The binder covered a surface of the large ribosomal subunit protein bL21, from the Parcubacteria group, made up of β-strands and their adjoining loops. Leucine, valine and isoleucine side chains formed a hydrophobic patch there, with acidic and basic residues around it. All structures were modeled, so every binding effect described here is a prediction, not a measurement.

Target sequence: MLAVIKTGGKQYKVSPNDKIKIEKIDQEEGSEVVFEDVLLLDNEKEVLIGTPRVEGAKVVAKIIKQARYPKVMTYKFKPKKRYKLKQGHKQYYTEIQITEIKN

Starting binder, a 90-residue minibinder: SRAKRILHRIFMRILRRIIVLAFGQNVDFGGMSPREVRRYRIRQVRRMGRKGKRILRRILRMGRFPRLTRRMIREVDRVVRLIIPILRAA

This is the structural model for those sequences.
């Protein structure tokens, strides 16, 4: 069984027990989160595609970790000036583990 | 019947492959931009849709479940048509 969820403006293919990194959700580690914005569900018998959501479908997950991606250095070159080393900005993510896909 | 279950398994495998090509996260796209990734996924989804229909058309010519097989071919088309806008909006 799998689903596609939309959260934080992005889409994620998920199956039970998957660990994935998503756009940050402001909830504590260890807490449960439920995604109702399910765009697609494959229940092994059929594929349900939402218009825009699959009604009655939910994806349950546990928040494992609130973290940041490593900083990314960006270089700019100007022909007559020394380039300035730029640090990447901080990008936060939430790591979740999928516990259940309900429909 | 066993033959009908085998046909259904083939059909679901085609659909699952389309979904994985569209939304799978375990693929390294290297230095591709988000727009380039989106375009690539749309191409792969369309390609797999055509391949899936060719497989089902071969089964349709065998004649065992013609109405069911025609329905499955239409469903492959529908799934591809509905997935592409989702990818473009990403």
């Amino acid at each position: 069984m799998l689903a596609v969820i939309k959260t934080g403006g992005k889409q994620y293919k998920v199956s039970p027990n998957d660990k994935i990194k998503i756009e940050k959700i402001d909830q504590e580690e260890g807490s449960e989160v439920v995604f109702e914005d399910v765009l697609l569900l494959d229940n092994e018998k059929e594929v349900l595609i939402g218009t825009p959501r699959v009604e009655g479908a939910k994806v349950v997950a546990k928040i494992i970790k609130q973290a940041r991606y490593p900083k990314v250095m960006t270089y700019k070159f100007k022909p007559k000036k020394r380039y300035k080393l730029k640090q990447g900005h901080k990008q936060y993510y939430t790591e979740i583990q999928i516990t259940e896909i309900k429909n | 019947s066993r033959a009908k279950r085998i046909l259904h398994r083939i059909f679901m495998r085609i659909l699952r492959r389309i979904i994985v090509l569209a939304f799978g996260q375990n693929v390294d796209f290297g230095g591709m931009s988000p727009r380039e990734v989106r375009r690539y996924r749309i191409r792969q989804v369309r390609r797999m849709g055509r391949k899936g229909k060719r497989i089902l058309r071969r089964i349709l010519r065998m004649g065992r479940f013609p109405r069911l097989t025609r329905r499955m071919i239409r469903e492959v088309d529908r799934v591809v048509r509905l997935i592409i806008p989702i990818l473009r909006a990403a």

The starting design met the target mainly through helices 1 and 3. On helix 1, I19 lay against target L40 and V47, F23 lay against target V4, and R16 formed a salt bridge with target D42. On helix 3, V79 and L82 covered target I49, while I83 and I86 met target L40 and L39, respectively. Each variant was made from the best design so far and compared with it.

## Variant 1: M12D+I19Y

Our model suggested that M12D+I19Y greatly hindered recognition of the target. On helix 1, M12 had rested against target E44, K45 and E46, and I19 against target L40 and V47, but the variant could not be placed reliably on the target. Aspartate may have been repelled by the acidic loop, or tyrosine may have been too bulky; the two effects could not be separated.

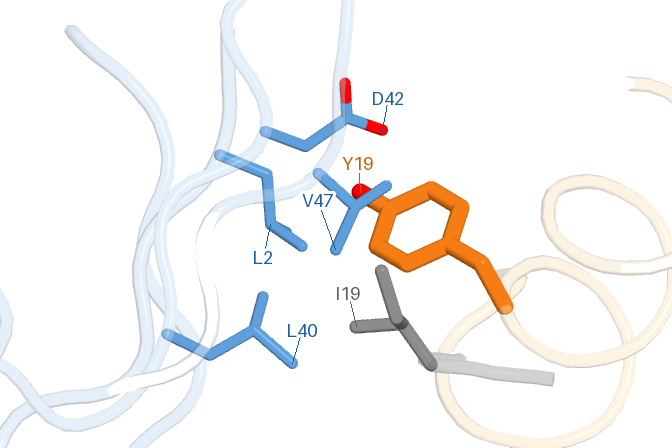
Close-up of I19Y with target L2, L40, D42 and V47, showing, as in all close-ups, the old side chain in gray, the new one in orange and target residues in blue. Dashes in these pictures mark polar contacts in a single prediction; the description keeps to bonds found in a majority of the models.

## Variant 2: R67D

The predicted change in binding for R67D was an increase. Neither side chain at this helix 3 position kept a lasting contact with the target, so the contacts did not explain the gain, although a lower positive charge on this arginine-rich binder may have helped. R67D was carried forward.

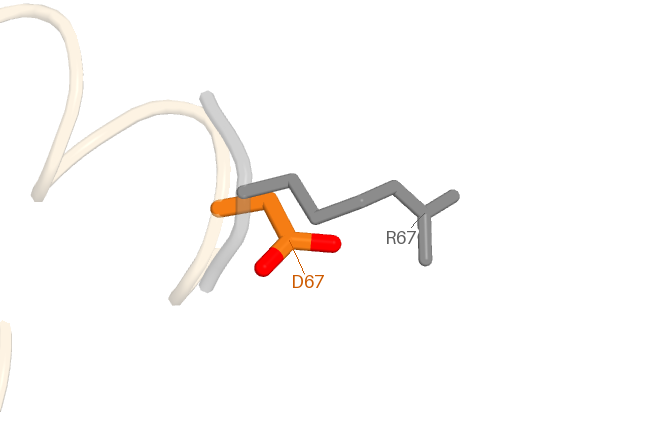
Close-up of R67D, with no target residue near enough to be drawn.

## Variant 3: M12R

Our model estimated that M12R strongly boosted binding. Where methionine had only leaned on the target's E44–E46 loop, arginine formed a salt bridge with target D42 and still touched E44. Binder R16 gained a salt bridge to target E44, I19 reached target L2, and R78 hydrogen-bonded to the backbone of target V47, while H8 and L15 lost their contacts. A long, positive side chain probably suited this cluster of carboxylates. M12R was retained.

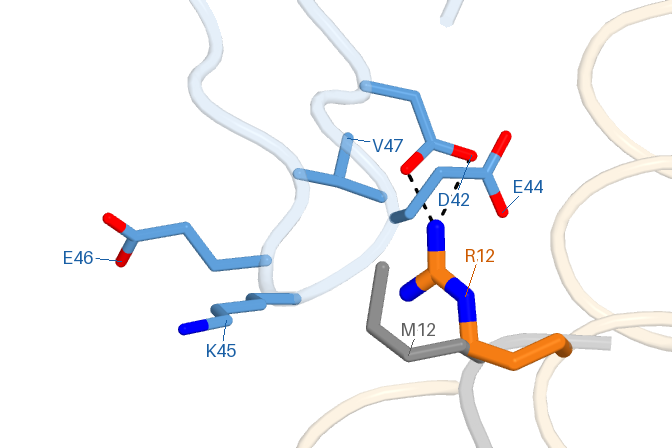
Close-up of M12R with target D42, E44, K45, E46 and V47.

## Variant 4: I19V+V20F

When I19V+V20F was introduced into helix 1, binding was predicted to weaken sharply. The shorter V19 kept target L2 and V47 but no longer reached L40, and F20 lost the contact that valine had made with target K13. The binder shifted, breaking the salt bridges from R12 to target D42 and from R16 to target E44. Either substitution could have contributed.

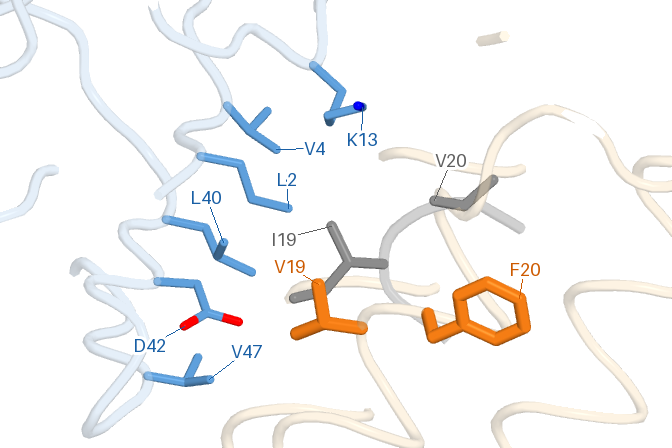
Close-up of I19V+V20F with target L2, V4, K13, L40, D42 and V47.

## Variant 5: R12Y+I19L

The model suggested that R12Y+I19L hindered recognition. The tyrosine lay against target V47 and could not replace arginine's salt bridge to target D42. L19 kept target L40 and V47 but exchanged L2 for D42. In the shifted pose, binder R16 moved from target E44 to D42, and F23 left target V4. Both the lost charge and the altered side-chain branching were plausible causes.

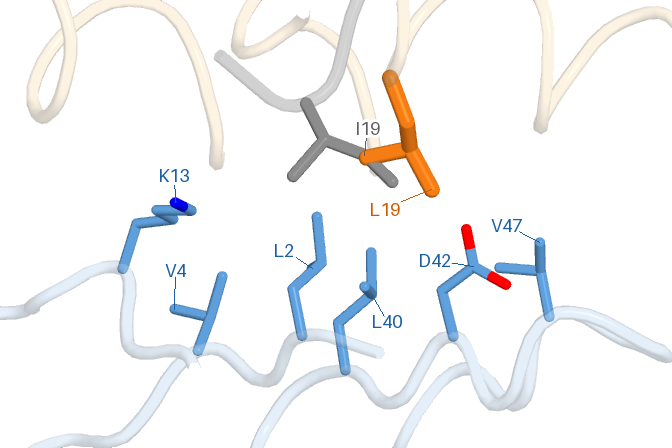
Close-up of I19L with target L2, V4, K13, L40, D42 and V47.

## Variant 6: F23H

For F23H, the computed effect on binding was a large decrease. F23, on helix 1, had covered target V4, and with histidine the model found no dependable binding arrangement. A smaller, more polar ring was presumably a poor partner for this hydrophobic strand residue.

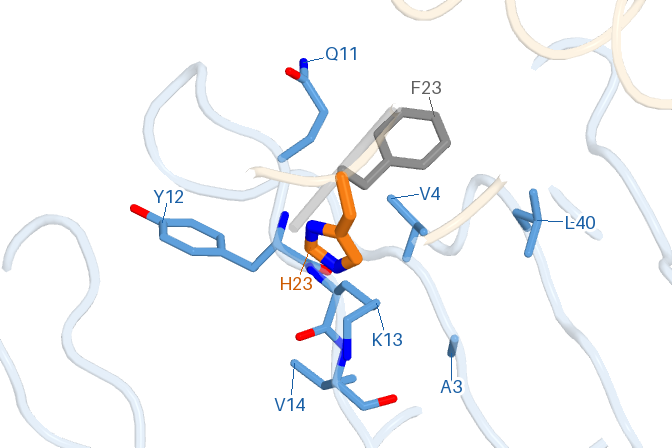
Close-up of F23H, with the variant laid onto the earlier design's pose, showing target A3, V4, Q11, Y12, K13, V14 and L40.

## Variant 7: R64K+V79I

Our model estimated that R64K+V79I diminished binding. Binder position 64, in a loop, had no persistent partner with either side chain. On helix 3, I79 met target V47 and I49 just as valine had, and binder R16 gained a salt bridge to target D42. These contacts left the decline unexplained.

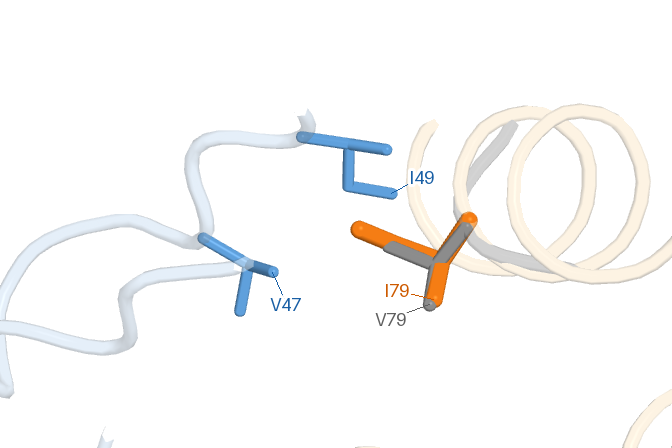
Close-up of V79I with target V47 and I49.

## Variant 8: R70K

With R70K in the binder, binding was expected to stay about the same. The exchange preserved a positive charge at a helix 3 position where neither residue engaged the target consistently. It was not adopted.

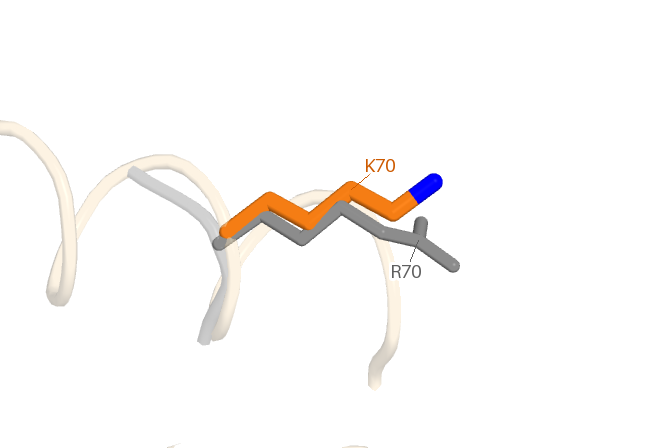
Close-up of R70K, which has no target residue close enough to show.

## Variant 9: I19T+F23L

Our model suggested that I19T+F23L severely impaired recognition. The two original helix 1 residues had together covered target L2, V4, L40 and V47, and the variant had no reliable docked position. Threonine brought a hydroxyl into a nonpolar site and leucine removed an aromatic ring, either of which might have loosened the fit.

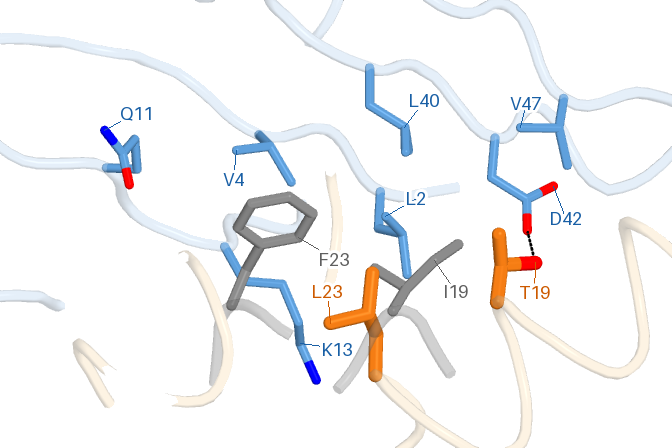
Close-up of I19T+F23L with target L2, V4, Q11, K13, L40, D42 and V47.

## Variant 10: I83A

The predicted result of I83A was a large loss of binding. Isoleucine had extended from helix 3 to target L40, which alanine did not reach. The binder moved, and R12 lost its hold on target D42 and E44. Removing this nonpolar bulk therefore seemed to unsettle the interface well beyond the substituted site.

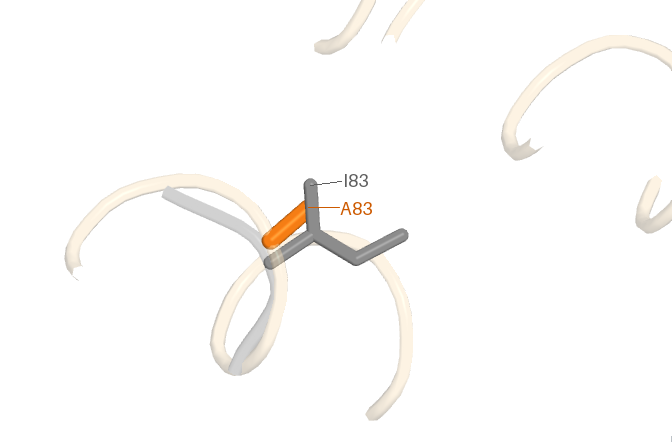
Close-up of I83A, with the old binder laid onto the new pose and no target residue near enough to be drawn.

## Variant 11: R16L

By the model's estimate, R16L greatly diminished binding. On helix 1, arginine had touched target L2 and formed a salt bridge with target E44. Leucine contacted target L2, D42 and V47 but could not pair with a carboxylate. Binder I19 also lost target L2 and V47, and R78 lost its hydrogen bond. The new contacts apparently did not make up for the missing charge.

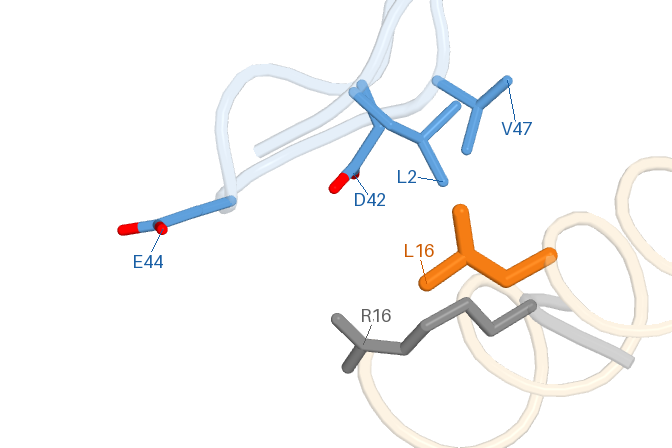
Close-up of R16L with target L2, D42, E44 and V47.

## Variant 12: R12I+Q25H

Introducing R12I+Q25H was predicted to weaken binding markedly. I12 only grazed target V47, in place of arginine's salt bridge to target D42. In the loop after helix 1, Q25 had rested on target Y12 and K13 and hydrogen-bonded to the K13 backbone; histidine kept none of this. The pose shifted, taking binder I19 off target L40 and F23 off target V4. With two polar anchors removed together, neither could be singled out.

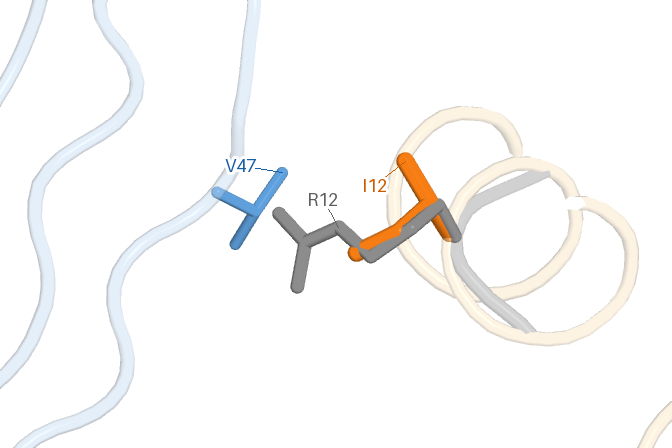
Close-up of R12I with target V47, the old binder laid onto the new pose.

## Variant 13: R12Y+R78L

The model indicated that R12Y+R78L strongly hindered recognition. The tyrosine settled against target E46 and V47, away from D42. On helix 3, leucine could not reproduce the hydrogen bond from R78 to the backbone of target V47. The binder shifted, and I19 lost target L40. The predicted loss exceeded that of R12Y+I19L, hinting at a role for R78, although its substitution was never tested alone.

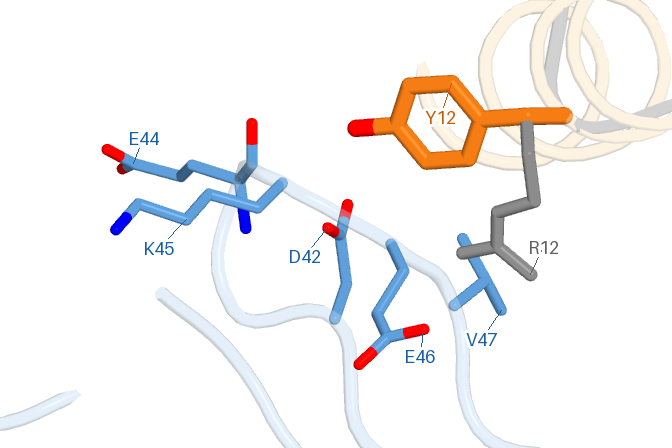
Close-up of R12Y with target D42, E44, K45, E46 and V47, the old binder laid onto the new pose.

## Variant 14: I19V

For I19V alone, the computed change in binding was a steep decrease. Valine kept target L2 and V47 and touched D42, but again fell short of L40. The pose shifted, and binder R12 lost its salt bridge while R16 switched from target E44 to D42. Removing one methylene group was thus enough for a large predicted loss without V20F, probably because it left target L40 less well covered.

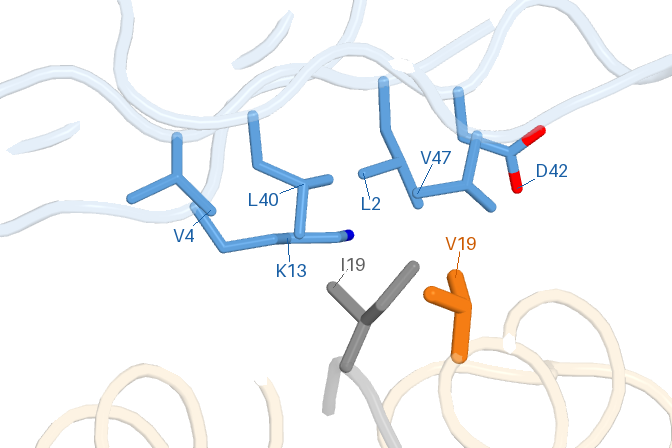
Close-up of I19V with target L2, V4, K13, L40, D42 and V47.

## Variant 15: V20D+I86L

Our model estimated that V20D+I86L boosted binding. On helix 1, valine had merely touched target K13, whereas aspartate formed a salt bridge with it. On helix 3, L86 kept isoleucine's contact with target L39, reached target P52 and made a backbone hydrogen bond to target Q11. Binder R16 gained a salt bridge to target D42, although I19, Q25 and V79 each lost a contact. Charge pairing and wider nonpolar coverage may both have helped, and the substitutions were carried forward together.

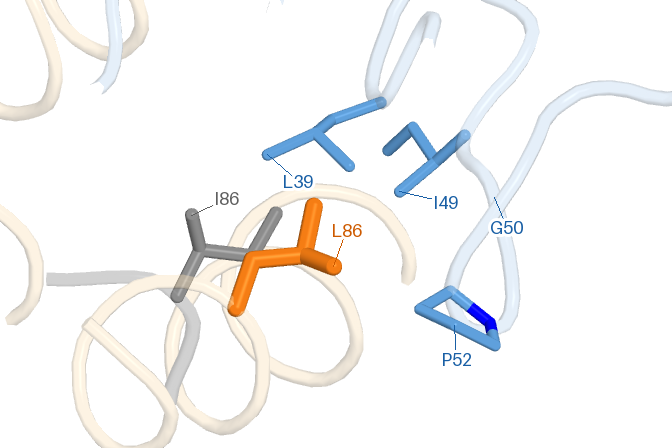
Close-up of I86L with target L39, I49, G50 and P52.

## Variant 16: A89E

If A89E was added, binding was expected to remain much the same. Near the end of helix 3, both alanine and glutamate only brushed target K6, and the opposite charges formed no salt bridge. The best design so far was kept.

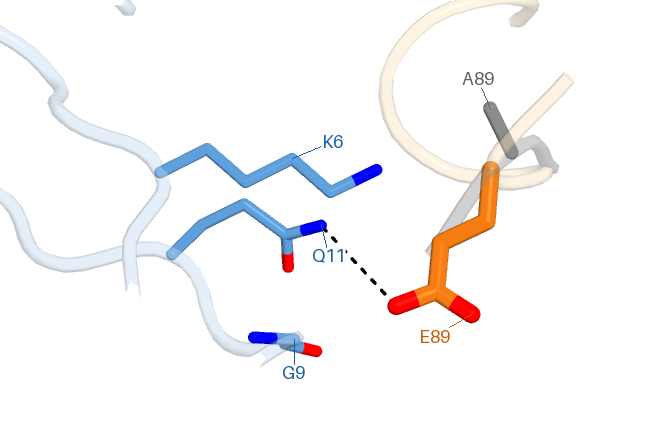
Close-up of A89E with target K6, G9 and Q11.

## Variant 17: G31R+A90P

Our model suggested that G31R+A90P had little effect on recognition. Binder loop position 31 stayed out of regular contact with the target. At the binder's C-terminus, proline replaced a marginal contact with target Q11 by a backbone hydrogen bond to target K6, which may have been too peripheral to matter. Neither substitution was retained.

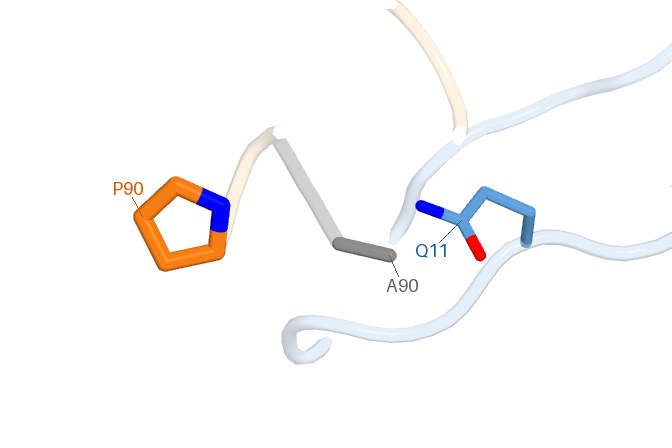
Close-up of A90P with target Q11.

## Variant 18: L86R

The predicted change in binding for L86R was a large decrease. Arginine preserved leucine's contacts with target Q11, L39 and P52, and even added hydrogen bonds to the backbone of target G50 and P52. The contacts alone did not explain the loss, but holding a charge against nonpolar L39 and P52 may have cost more than those bonds returned.

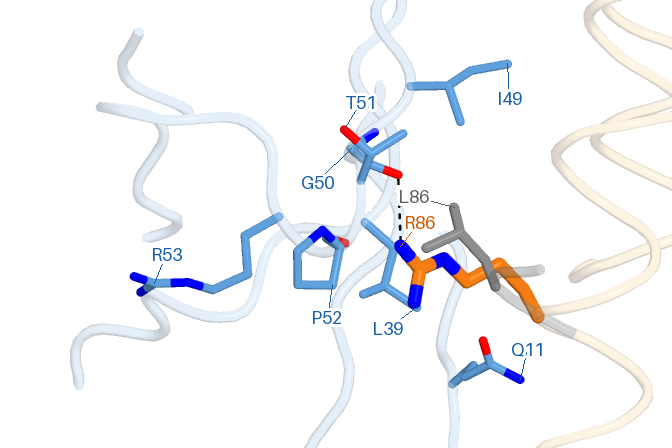
Close-up of L86R with target Q11, L39, I49, G50, T51, P52 and R53.

## The resulting design

The best design overall was variant 15, which carried M12R+V20D+R67D+I86L. It was predicted to bind far better than the starting design, and its interface was modeled with confidence.

Final sequence: SRAKRILHRIFRRILRRIIDLAFGQNVDFGGMSPREVRRYRIRQVRRMGRKGKRILRRILRMGRFPDLTRRMIREVDRVVRLIIPLLRAA

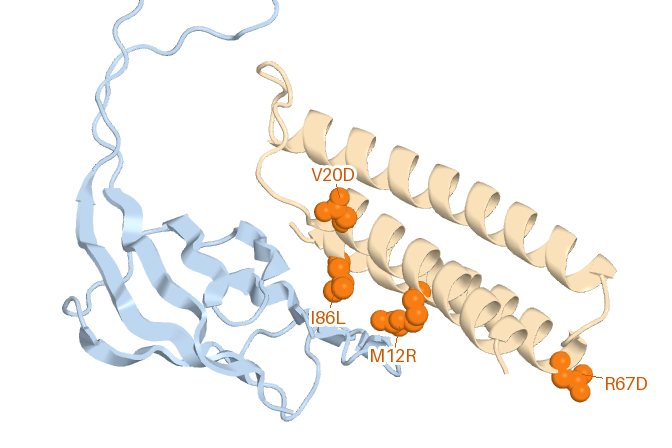
The whole final complex, with the target in pale blue, the binder in pale orange and side chains that differ from the start as orange spheres.

## What the target asked of a binder

The predictions favored a well-filled hydrophobic center: binder I19 against target L40 and V47, F23 against target V4, and I83 against target L40. V79 and L82 covered target I49, and leucine at position 86, adopted together with V20D, covered target L39 and P52.

Around this center, they favored complementary charges, with arginines at binder positions 12 and 16 facing target D42 and E44, and aspartate at 20 facing target K13. Binder Q25 and R78 added hydrogen bonds to the target backbone, although their individual value was not isolated. R67D was favored without any lasting target contact.

The changes to avoid, on these predictions, were shortening I19 or I83, making position 23 more polar, and placing arginine at 86. Every variant that gave up arginine at 12 or 16 was also disfavored. Substitutions at positions 31, 70, 89 and 90 made little predicted difference, and extra hydrogen bonds did not by themselves signal a better design.